Side-chain changes in a minibinder for a HutD family protein

The starting design is a 69-residue minibinder that lays its first and third helices, and a short tail, against a HutD family protein.

Target: MIVPVQLSTLPVTPWKNGAGETREIVCVPSPDAPFLWRASIATLQNDGPFSCFPGVDRVITLLAGQPLRLKGEAIDHALTLWQPWAFAGEWPLRSEGIREPGLDFNIMTQRNRAAAEVRVVDDIQTPGDEGVAWVLQGRWQLGERQCEAQSGIFWHQQTPGELAPLTTDALLLLTTIVRR

Starting design: MSEKEERLLERYFIKLNGVFRAGYEGQEALDKMRAVAEDFSEENDYDLETLLRAVIPAYENFKEFRDLQ

Folding the sequences together gives this model.
Amino acid sequence: MIVPVQLSTLPVTPWKNGAGETREIVCVPSPDAPFLWRASIATLQNDGPFSCFPGVDRVITLLAGQPLRLKGEAIDHALTLWQPWAFAGEWPLRSEGIREPGLDFNIMTQRNRAAAEVRVVDDIQTPGDEGVAWVLQGRWQLGERQCEAQSGIFWHQQTPGELAPLTTDALLLLTTIVRR
Amino acid sequence: MSEKEERLLERYFIKLNGVFRAGYEGQEALDKMRAVAEDFSEENDYDLETLLRAVIPAYENFKEFRDLQ
């Protein structure tokens, strides 16, 4: 399946702690875990702890807002705009330095069953049969659909075909999933 | 379960989660998820009772993990 996604139409779910909100893009199930892989956009409203996800690999990408710090016991990472950062779901992390609302893009994978590759690209791509493309800047032809910033597609068990820039300033956040 | 059957059921659960992503809740969400089960069973020649039994567990699982970062 190939499914269009727009930020403006995704339902918003507030976090229990009030420090942010989530917009789920896609959740692929697993028979023995809550999910195989998941894509979401979080609204970061305040500093706070990350949830722990044992056996999950994560990639976070800042989509909008000011740079922030992701801190843990031996970790102090500056998360900057459009720079994907990979980490383990077991890491006890918290966000610091949130002074205004921001957006981040989250990929989670069940480590034993799948892996994600998250890249920012500006050229023609021909991804496999499972992934997410999110337009960061400019316009993109994503298979048979044209998309602009704050929109994209996800696909499952079906390649979208070619992903191509339509403008000189075009940037795409591309997630590709490989099954183990 | 076969790898082919597992992949088919992944498509089913993604369609069920689509009801959630459309913002339906409560009994209305469950009714629409049962309609998805009926359509999926017919389209794929898959046992309807098995698909219907998964609706309530899937709904509860979607709720549990949707509000976490």

All structures and binding changes here are computed predictions, not observations.

On binder helix 1, Glu10 forms a salt bridge with target Arg179, and Ile14 rests against target Val28 and Phe154. On helix 3, Phe65 meets target Pro34 and Phe53. Each mutant is built on and compared with the reference, the best design so far.

What does Q69H do at the binder's tip?

Result: Predicted binding is stronger, and this becomes the reference. Like glutamine, histidine lies against target Trp15 and Phe50, but it also reaches Ala42 and adds a backbone hydrogen bond with Arg58. Its ring may suit these aromatic surroundings.

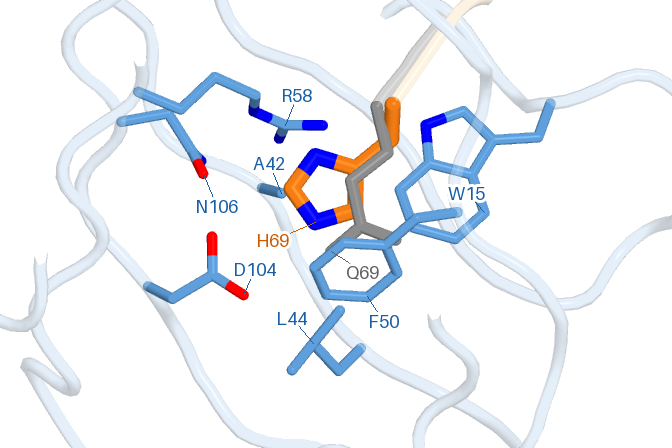
Q69H, with the old side chain gray, the new one orange, and target residues including Trp15, Phe50 and Arg58 blue. Throughout, dashed lines are the polar contacts of just the one model drawn; the text follows the consensus of the predictions, so the two can differ.

How do F20A in helix 1 and D67N in helix 3 fare together?

Result: The mutant underperforms in silico and is dropped. Asn67 gains a backbone hydrogen bond with target Lys16. Phe20 only grazes target Pro11, and alanine makes no lasting contact, while binder Arg21 leaves target Leu10 and Phe154. Losing the ring may unsettle helix 1, but neither change is tested alone.

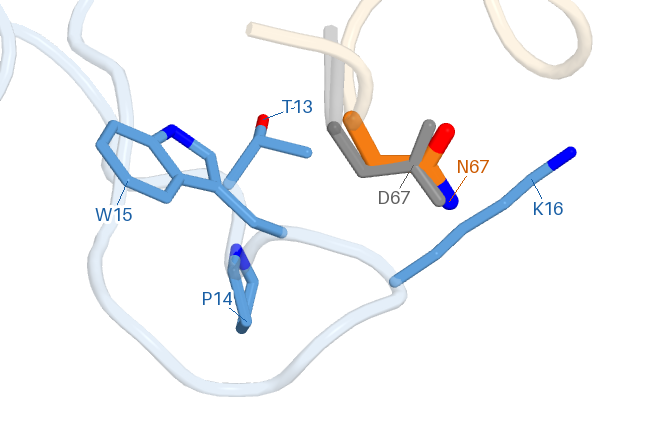
D67N beside target Trp15 and Lys16.

What if R7A shortens a side chain early in helix 1?

Result: Predicted binding is weaker, so Arg7 stays. The backbone hydrogen bond with target Gln157 survives, and the local contacts do not explain the decline. Farther away, packing against target Leu10 and Ala42 is lost.

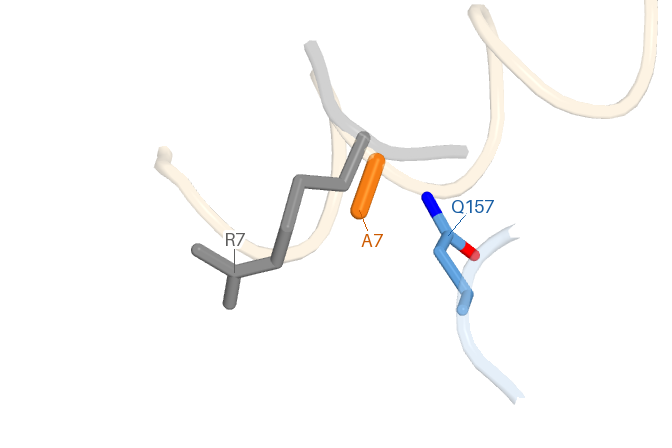
R7A next to target Gln157.

What happens with E10L, a turn along the helix?

Result: The change greatly impairs predicted binding and is discarded. The mutant cannot be placed reliably on the target. Leucine can form neither glutamate's salt bridge with target Arg179 nor its hydrogen bond to His156, a likely reason.

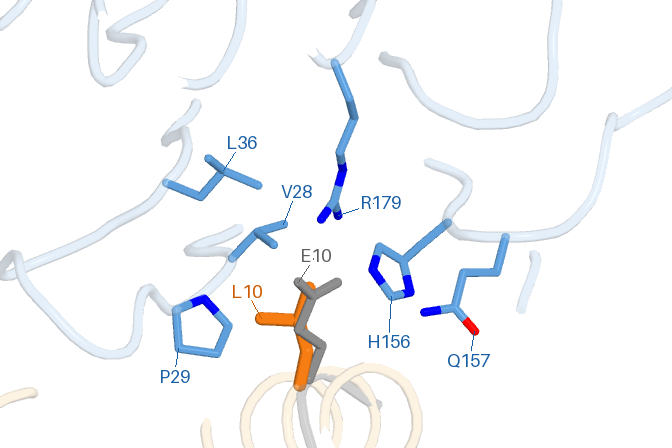
E10L overlaid on the reference pose, near target Pro29, His156 and Arg179.

How does F65D in helix 3 compare?

Result: It underperforms by a wide margin in silico, and the reference stands. No dependable binding arrangement emerges. Phe65 rests on target Pro34, and a charged aspartate is probably costly to bury against that nonpolar surface.

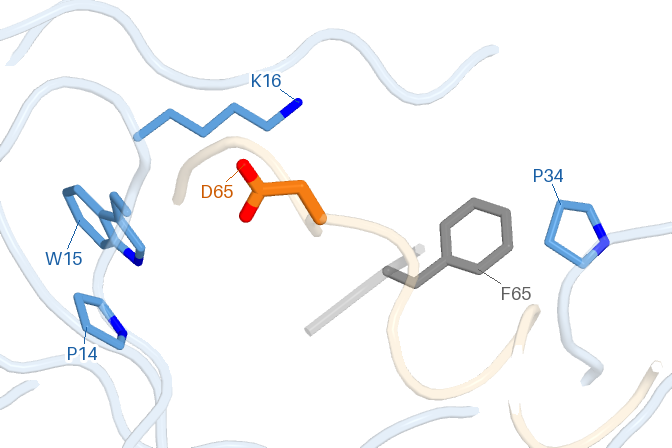
F65D overlaid on the reference pose, near target Trp15, Lys16 and Pro34.

What comes of pairing E10D with D67G?

Result: Predicted binding is far weaker, and neither is kept. The binder's placement is uncertain. Aspartate shortens the reach toward target His156 and Arg179, while glycine removes the side chain beside target Lys16 and may loosen helix 3. Either could contribute.

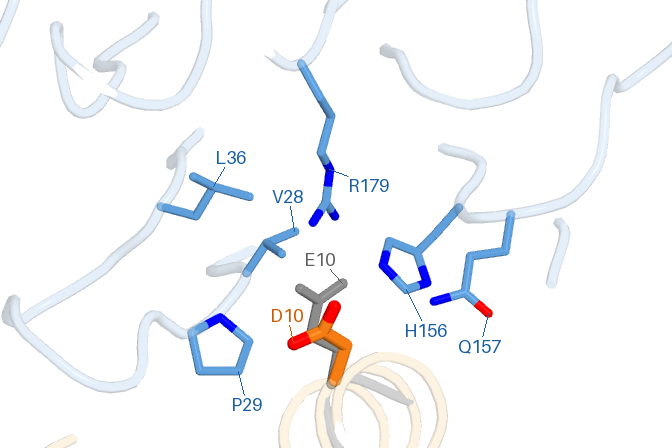
E10D overlaid on the reference pose, with target Pro29, His156 and Arg179.

And N17D in helix 1 together with D67Q?

Result: This mutant outperforms the reference in silico and replaces it. Position 17 trades a hydrogen bond to target Glu24 for one to the backbone of Cys27, though its new negative charge sits near Glu24. Gln67 stays against target Lys16 and adds a backbone-to-backbone hydrogen bond, while binder Phe65 picks up target Phe35 and Phe53. Similar hydrogen bonds appear with F20A and D67N, so they alone do not explain the gain, which belongs to the pair.

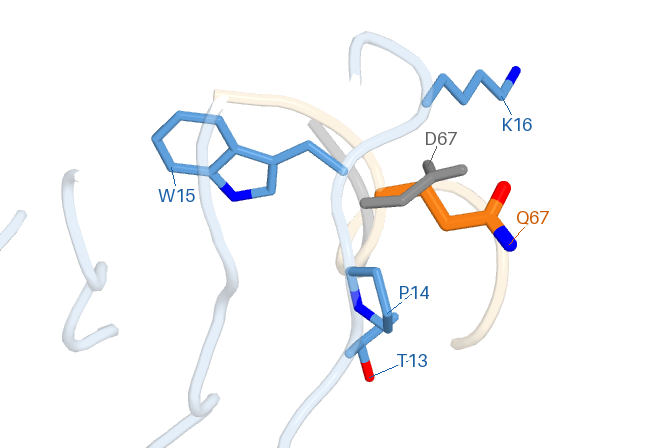
D67Q alongside target Pro14, Trp15 and Lys16.

What does R66A do near the end of helix 3?

Result: It improves predicted binding and is carried forward. In the reference, Arg66 forms a salt bridge with target Glu24. Alanine gives that up, keeps the contact with Thr13 and the backbone hydrogen bond with Thr22, and now nestles against Thr22. A compact fit may be worth more here than the charge pair.

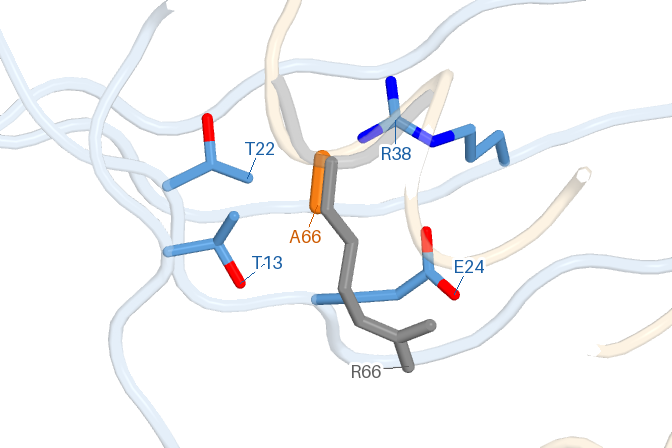
R66A among target Thr13, Thr22, Glu24 and Arg38.

How about E10D with A66V?

Result: Computed binding is much weaker, so the reference is unchanged. Asp10 retains the salt bridge with target Arg179 but loses the hydrogen bond to His156, and binder Ile14 slips off target Val28. Val66 keeps alanine's contacts and adds target Glu24, although valine is generally less comfortable in a helix. Both changes may carry a cost.

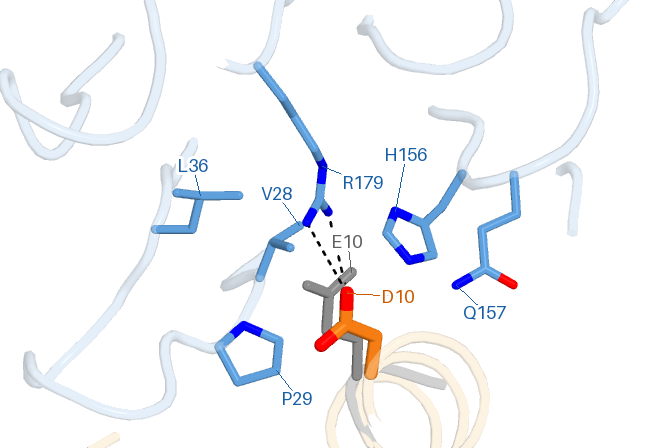
E10D facing target Val28, His156 and Arg179.

What if F65I exchanges the ring for a branched side chain?

Result: Predicted binding strengthens, giving a new reference. Isoleucine gives up packing against target Pro34, Arg38 and Phe53, but keeps Phe35 and the backbone hydrogen bond with Arg38, and reaches Cys27. Binder Asn61 regains a hydrogen bond to the backbone of target Pro34. A smaller side chain that is still nonpolar may let the helix seat better.

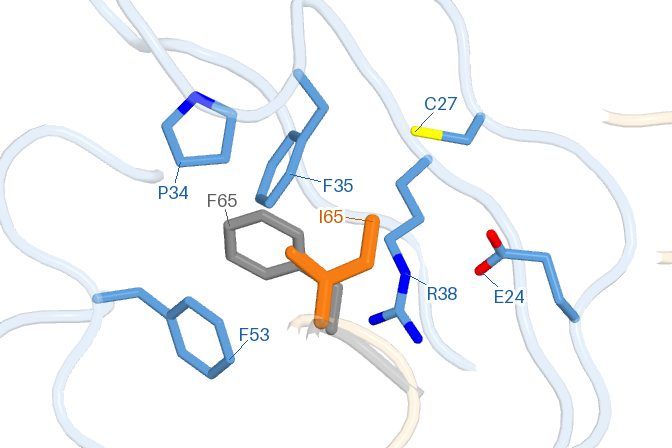
F65I amid target Cys27, Pro34, Phe35, Arg38 and Phe53.

Where do R7Y and E10D together leave the design?

Result: The pair underperforms in silico and is set aside. Tyr7 reproduces arginine's contacts with target Gln157, though binder Arg11 loses its hydrogen bond there. Asp10 again holds target Arg179 without the hydrogen bond to His156. That suggests length matters, although E10D is never tested alone.

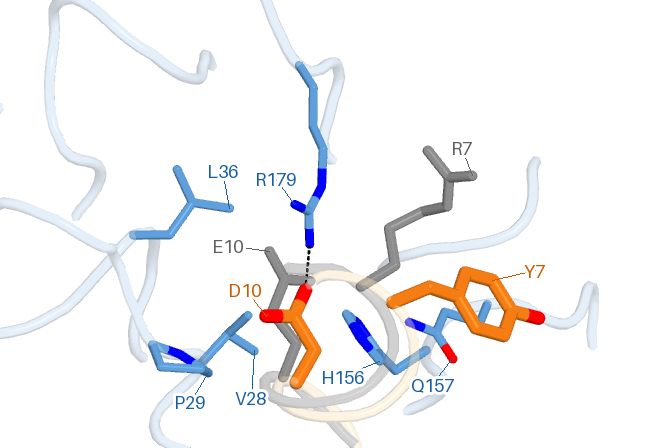
R7Y and E10D near target His156, Gln157 and Arg179.

What is the effect of G23L, in the loop after helix 1?

Result: It sharply impairs modelled binding, and glycine stays. Gly23 only brushes target Pro11, and leucine finds no stable partner. Binder Asp17 loses its hold on target Cys27, and Arg21 leaves target Leu10. The loop may need glycine's backbone freedom to position the helix.

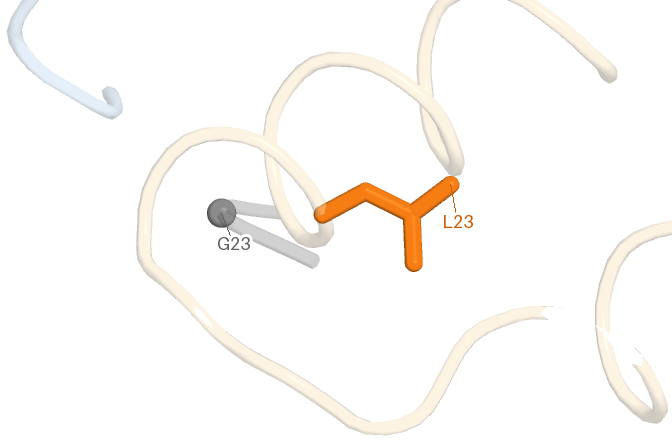
G23L with the reference binder overlaid on the new pose and no target residue close enough to draw.

What happens when H69Q restores the original tip?

Result: Predicted binding is about the same, and His69 is retained. Glutamine keeps the contacts with target Trp15, Phe50, Ser51 and Arg58, and adds a hydrogen bond to the target's Asn17. Histidine's earlier advantage seems to depend on the rest of the design.

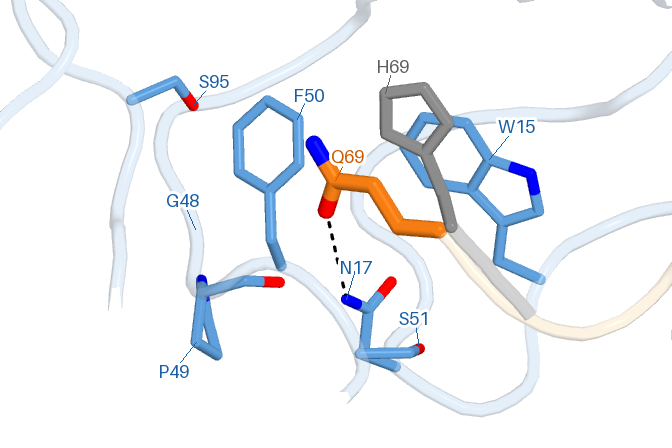
H69Q beside target Trp15, Asn17, Phe50 and Ser51.

Does reversing a charge in helix 3 with R53D matter?

Result: The mutant roughly matches the reference in silico and is not adopted. Neither side chain has a persistent target contact, which probably explains the tolerance.

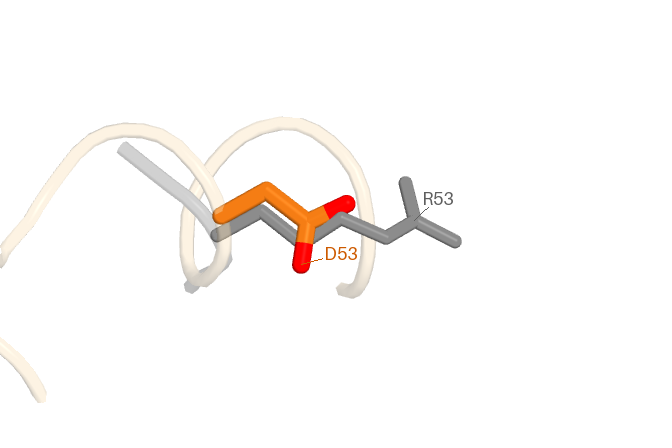
R53D, with no target residue near enough to show.

What does I56P do in the same helix?

Result: Predicted binding is essentially unchanged, and Ile56 stays. Neither residue steadily engages the target. Proline usually strains a helix, so this is no assurance that folding is unaffected.

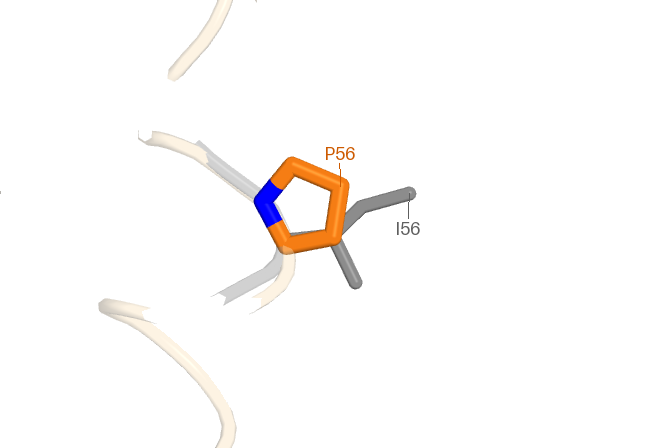
I56P, with no target residue within drawing range.

The best design overall is the reference established by F65I, which also carries N17D, R66A, D67Q and Q69H. Its predicted binding is far stronger than the starting design's, and its interface is modelled with confidence.

Final design: MSEKEERLLERYFIKLDGVFRAGYEGQEALDKMRAVAEDFSEENDYDLETLLRAVIPAYENFKEIAQLH

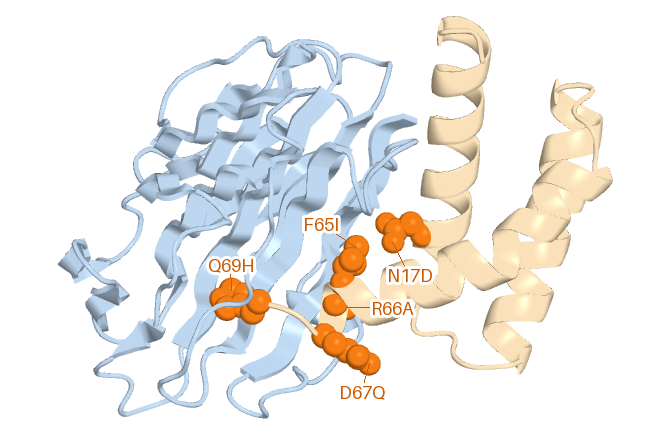
The final complex, with the target pale blue, the binder pale orange, and side chains that differ from the start as orange spheres.

The predictions favor a binder that grips with both helices. Helix 1 wants glutamate at 10, able to reach both target His156 and Arg179, with nonpolar Ile14 against target Val28 and Phe154, and Arg21 bonded to the backbone of target Ile25. Asp17 and Gln67, favored as a pair, bond to the target backbone at Cys27 and Lys16. Helix 3 does best with a medium-sized nonpolar residue at 65 and a small one at 66, and the tip accepts histidine or glutamine against target Trp15 and Phe50. The predictions argue against leucine and probably aspartate at binder position 10, aspartate at 65, alanine at 7, and a bulky leucine in place of the loop's Gly23.